# Reshaping a nanobody against a polyhydroxyalkanoic acid system protein

The target was a polyhydroxyalkanoic acid system protein from Planctomycetia, or possibly one domain of it.

Target sequence: MKEKPLNPLEVRLPHNLGVDGAHQKIDAAITRARAQYEPQVGPIHANWDTEDQLSVQFSAMGMQFKSAVEVLPTELVIQIELPAMASMFAGKIREGIEQQVGALIKA

Starting nanobody, numbered sequentially along the chain: QVQLQESGGGLVQAGGSLRLSCATSTHLSSIGAVAWFRQAPGKEREFVAVLAIVLNLADYANSVKNRFTISRDNAKNTVYLQMNSLKPEDTAVYYCAAAKTLDGLRSPESYANWGQGTQVTVSS

Nothing here was measured in a laboratory; all structures and binding outcomes were computed predictions.

## 1. Candidate L55F

For the L55F variant, predicted affinity declined steeply. In the starting design, which served as the first baseline, L55 of the binder's CDR2 loop nestled against target S67, Q79, I80 and E81 and made a backbone hydrogen bond to Q79. With phenylalanine, the binder could not be placed reliably, so there were no new contacts to read. Both side chains are hydrophobic, but a flat, rigid ring may have fitted poorly where branched leucine sat comfortably.

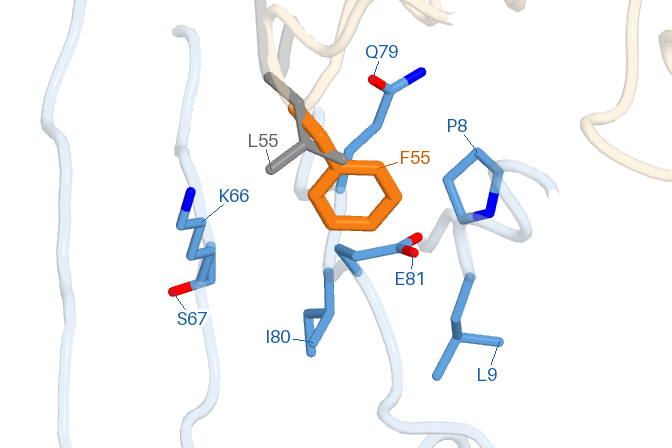
L55F laid onto the baseline pose, with the old side chain gray, the new one orange and target residues, including S67, Q79, I80 and E81, blue. In every panel, a dashed line is a polar contact in that particular model; the text counts only contacts that most of the models share.

## 2. Candidate V54I, L57I, A58T

As I read the prediction, V54I, L57I and A58T together were a heavy loss for binding. All three lay in CDR2. V54 had rested on target A68, V69, E70, V77 and Q79, with a backbone hydrogen bond to Q79. L57 had touched target L6 and E81, while A58 only grazed L6. The candidate had no dependable binding geometry. Isoleucine's extra carbon might have crowded the closely surrounded position 54, but no single replacement could be blamed.

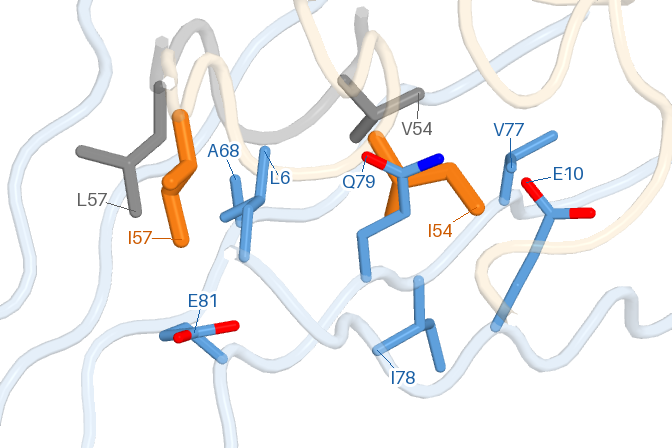
V54I and L57I overlaid on the baseline pose, near target L6, A68, V77, Q79 and E81.

## 3. Candidate S30D

As a result of S30D, much of the predicted affinity was lost. S30, in CDR1, had formed a backbone hydrogen bond to target R12, and the aspartate variant gave no trustworthy complex. An acid beside an arginine can look attractive, but target E75 was also nearby. Repulsion from that glutamate, or the cost of stripping water from a carboxylate, may have outweighed any attraction.

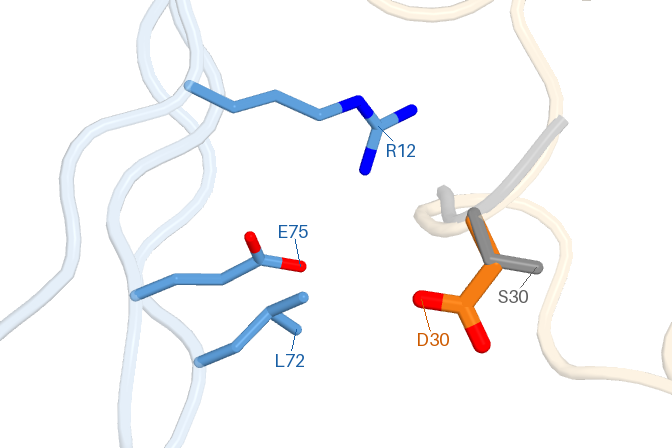
S30D superimposed on the baseline pose, with target R12, L72 and E75.

## 4. Candidate I53P

The computed affinity conferred by I53P trailed far behind that of the baseline. I53 of CDR2 had only brushed target Q79, yet with proline the binder's position became uncertain. Losing so faint a contact hardly explained the result. Proline restricts the backbone and lacks an amide hydrogen, so it may have distorted the loop that presented binder V54 and L55.

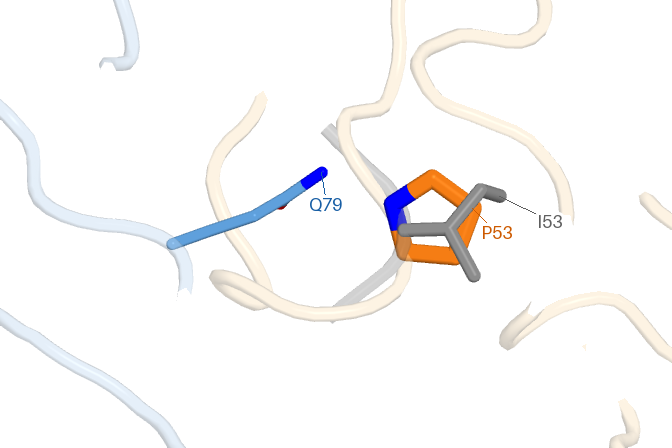
I53P placed on the baseline pose beside target Q79.

## 5. Candidate A58Y

Against the target, the A58Y variant was predicted to perform far worse than the baseline. A58 in CDR2 had made only glancing contact with target L6, and no convincing arrangement emerged with tyrosine. The contacts left this unexplained, although a large ring replacing a methyl group could have disturbed the binder's own loop.

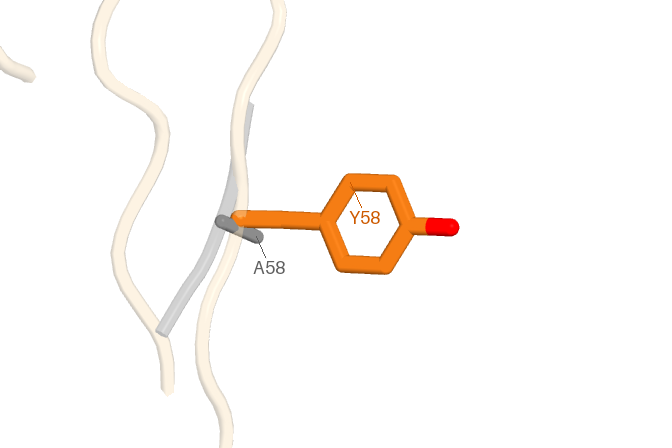
A58Y in close-up, with no target residue near enough to be drawn.

## 6. Candidate L57M

For the L57M variant, predicted affinity improved. Leucine at this CDR2 position had lain against target L6 and E81; methionine kept both contacts and also reached target K66. Its longer, unbranched chain plausibly adapted better to a surface formed by a leucine and the carbon-rich stems of charged residues. L57M was carried forward into the new baseline.

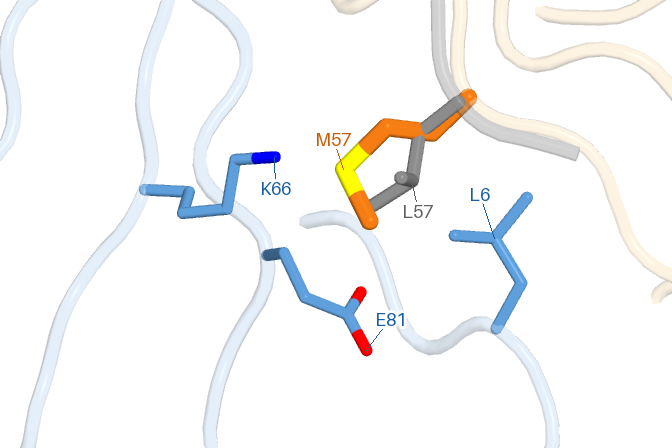
L57M with target L6, K66 and E81.

## 7. Candidate S30W, I31F, G32W

I took S30W, I31F and G32W, made together, to be a major loss for predicted binding. In CDR1, S30 and G32 had made backbone hydrogen bonds to target R12 and Q79, respectively, while I31 skimmed R12. With three consecutive aromatic residues, the complex could not be modelled with confidence. Their combined bulk, or the loss of glycine's flexibility, may have kept the loop from approaching the target, but the effects were not separable.

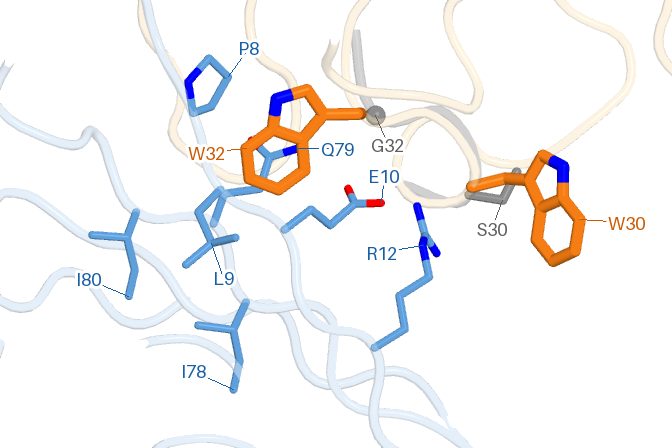
G32W and S30W laid onto the baseline pose, near target P8, E10, R12 and Q79.

## 8. Candidate L55M

With L55M, modelled affinity toward the target fell sharply. Leucine's contacts with target S67 and the Q79 to E81 stretch gave way to an uncertain placement. The same exchange had helped at position 57, just along CDR2, so its value depended on the site. Since phenylalanine had also fared badly here, position 55 seemed to need leucine's shape as well as its hydrophobicity.

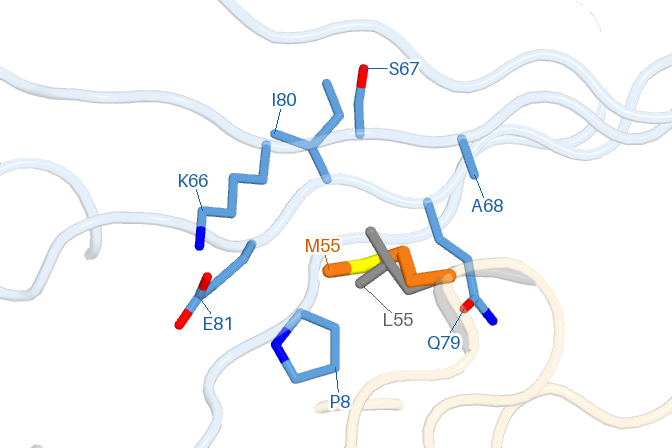
L55M among target K66, S67, Q79, I80 and E81.

## 9. Candidate L102Q

The affinity predicted for L102Q fell far short of the baseline's. L102 in CDR3 had leaned on target P8 and E10, whereas glutamine yielded no reliable bound structure. A polar amide was probably a poor substitute against the proline ring and the glutamate's methylene groups, despite being similar in size.

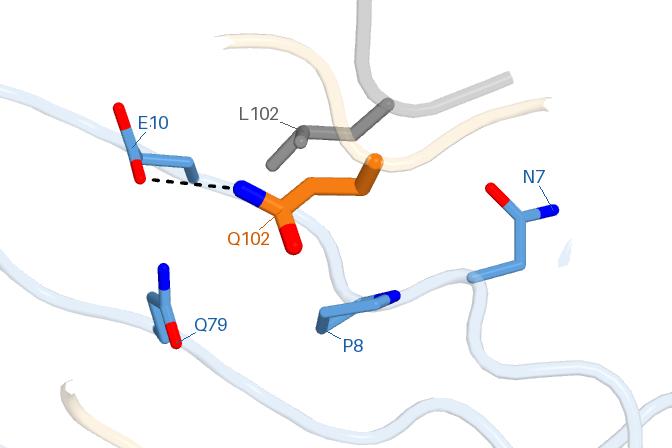
L102Q with target N7, P8, E10 and Q79.

## 10. Candidate D59E

The D59E variant performed much worse than the baseline in the prediction. D59 of CDR2 had sat against target L6, and with glutamate no clear binding mode was found. The charge was unchanged, which suggested that the added length or flexibility was the problem. Even a conservative replacement moves its functional group.

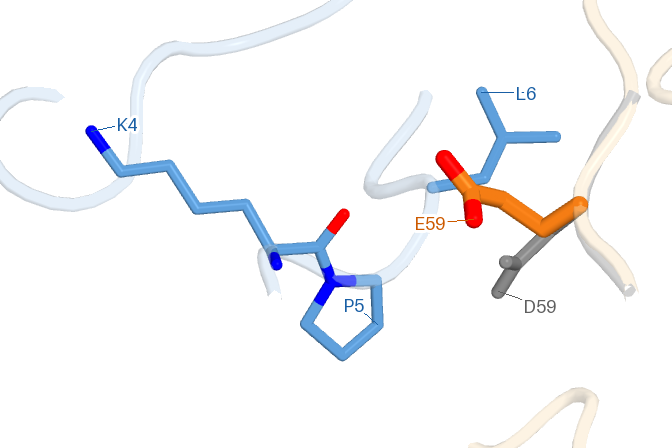
D59E overlaid on the baseline pose, with target K4, P5 and L6.

## 11. Candidate S30Y, A52L, G104I

For the variant combining S30Y, A52L and G104I, computed affinity improved. In CDR1, Y30 kept serine's backbone hydrogen bond to target R12 and added contacts with target L72 and E75. In CDR2, A52 had scarcely reached target L6, P8 and Q79, whereas L52 settled against L6 and P8. Position 104 in CDR3 made no consistent target contact before or after. Elsewhere, binder L55 gained contact with target K66, and binder R72 lost a hydrogen bond to target Q53.

The tyrosine ring and the larger leucine probably covered more nonpolar surface, though no replacement could take individual credit. All three joined L57M in the baseline.

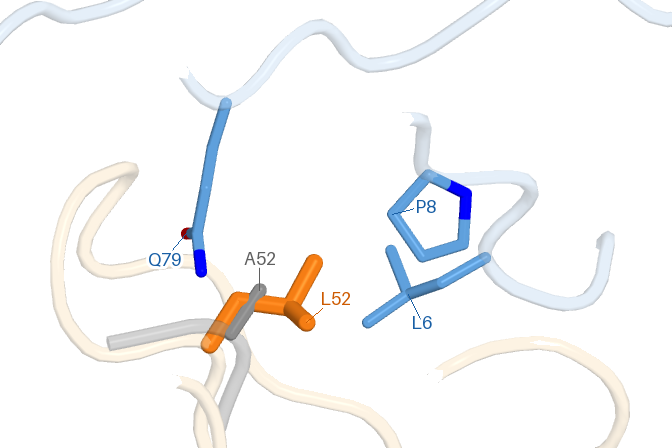
A52L with target L6, P8 and Q79.

## 12. Candidate Y30I, G32A, L52Y

To my eye, Y30I, G32A and L52Y amounted to a large predicted loss for binding. I30 retained the backbone hydrogen bond to target R12 but gave up target L72 and E75. A32 preserved the backbone bond to target Q79, and Y52 still met target L6 and P8.

Other contacts shifted too. Binder L105 came away from target L6 and P8, and binder L55 from target K66. Binder D59 gained a hydrogen bond to the backbone of target L6, and binder L102 reached target L9. These additions apparently did not repay the lost packing, though each replacement's share remained unclear.

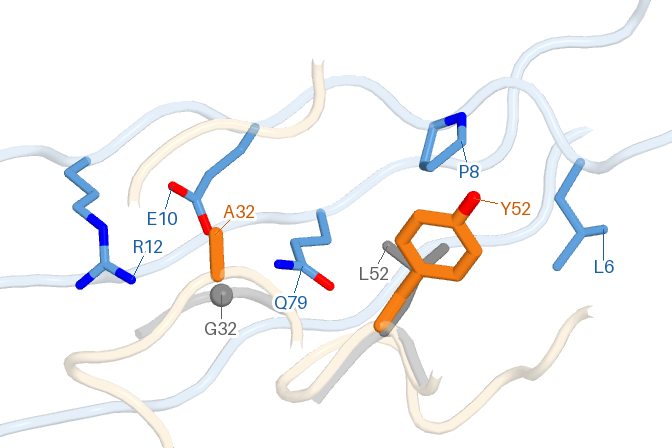
L52Y and G32A with target L6, P8, E10, R12 and Q79.

## 13. Candidate L52R

As a result of L52R, a great deal of expected affinity was lost. Leucine's contacts with target L6 and P8 had been nonpolar, and with arginine in this CDR2 position no credible complex was obtained. Neither target side chain could compensate a buried positive charge, and arginine's length may have added crowding.

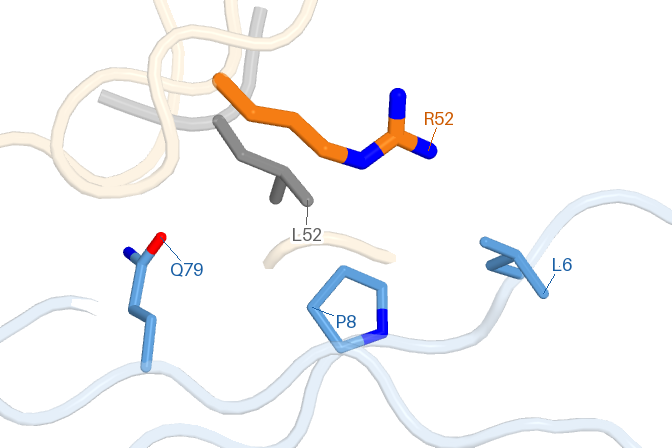
L52R beside target L6, P8 and Q79.

## 14. Candidate S29A

The predicted affinity conferred by S29A exceeded that of the baseline. S29 in CDR1 had made a backbone hydrogen bond to target R12, hydrogen-bonded to target E70, and rested against target E70 and L72. Alanine gave up the hydrogen bond to E70 but kept the rest, and binder H27 gained contact with E70.

A surface hydrogen bond competes with water and can be worth little. Removing the hydroxyl may have eased burial or let the loop settle closer. S29A was carried into the baseline.

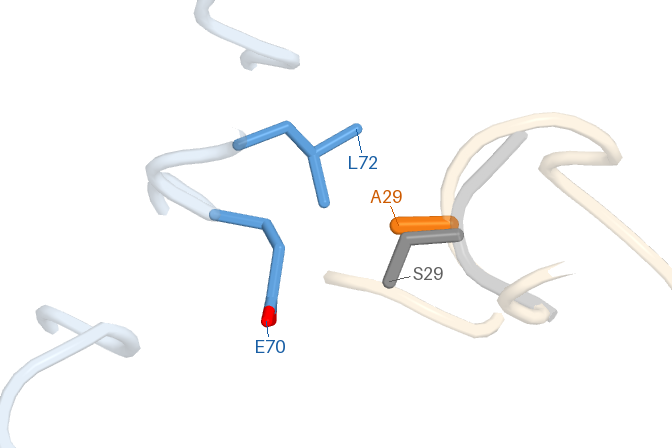
S29A with target E70 and L72.

## 15. Candidate L52Y

Against the target, L52Y alone was modelled as performing far worse than the baseline. Tyrosine at this CDR2 position kept leucine's contact with target P8 but lost target L6. Binder L105 also left L6, binder L102 left P8, and the salt bridge between binder framework K65 and target E3 disappeared, although binder L55 gained contact with P8.

The ring probably pushed neighboring parts of the interface out of place. This replacement was enough for a large predicted loss, so it may well have contributed to the result of candidate 12.

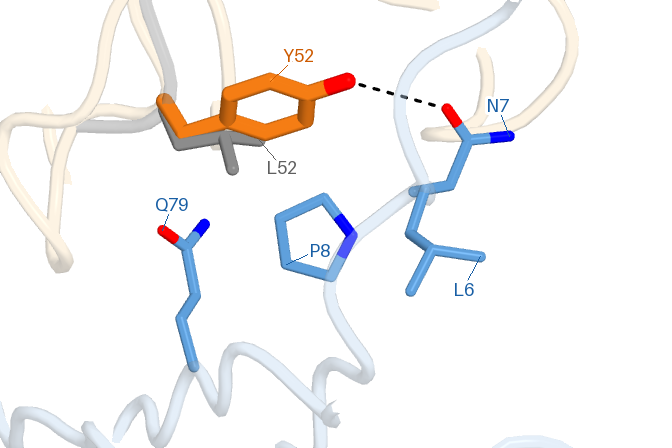
L52Y with target L6, N7, P8 and Q79.

## 16. Candidate L52Y, L55R, D59S

With L52Y, L55R and D59S combined in CDR2, predicted affinity declined severely. L52 had engaged target L6 and P8, and D59 had also met L6. L55 had touched target K66, S67, Q79, I80 and E81, with its backbone bond to Q79. The candidate could not be positioned with any certainty. L52Y had already been harmful alone, so the roles of the other two stayed unresolved, though arginine near target K66 could have added repulsion.

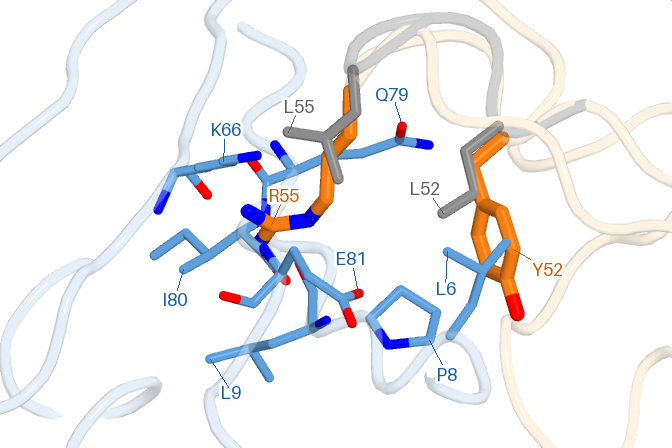
L55R and L52Y superimposed on the baseline pose, near target L6, P8, K66, Q79 and E81.

## The resulting design and what the target favored

The best design was candidate 14, carrying S29A, S30Y, A52L, L57M and G104I. It was predicted to bind far better than the starting nanobody, with a confidently modelled interface.

Final sequence: QVQLQESGGGLVQAGGSLRLSCATSTHLAYIGAVAWFRQAPGKEREFVAVLLIVLNMADYANSVKNRFTISRDNAKNTVYLQMNSLKPEDTAVYYCAAAKTLDILRSPESYANWGQGTQVTVSS

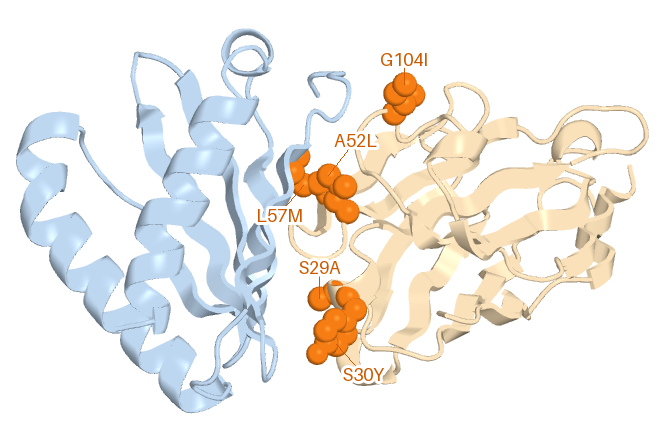
The whole final complex, with the target pale blue, the binder pale orange and the side chains that differ from the start shown as orange spheres.

The predictions favored a binder that combined backbone hydrogen bonds to the target's strands with closely fitted, mostly nonpolar side chains. Binder G32, V54 and L55 supplied the bonds to target Q79, and leucine was preferred to both phenylalanine and methionine at 55. Binder A29 and Y30 supplied those to target R12 while covering target E70, L72 and E75, helped by binder H27. Alanine was favored at 29 on its own evidence; tyrosine at 30 was supported only in combination.

Around target L6 and P8, the predictions favored medium-sized hydrophobic residues: binder L52, L102 and L105, with flexible M57 between target L6 and E81. The contact M57 first made with target K66 was absent from the final model, so it was an uncertain explanation for that gain. Short, acidic D59 beside target L6 and the salt bridge from binder K65 to target E3 completed this side.

The changes to avoid in the binder, by these predictions, were aspartate at 30, tyrosine or arginine at 52, proline at 53, a differently shaped hydrophobe at 55, tyrosine at 58, a longer acid at 59, glutamine at 102, and a run of aromatics across 30 to 32. Added bulk was favored only where it appeared to extend the packing and leave the main contacts in place.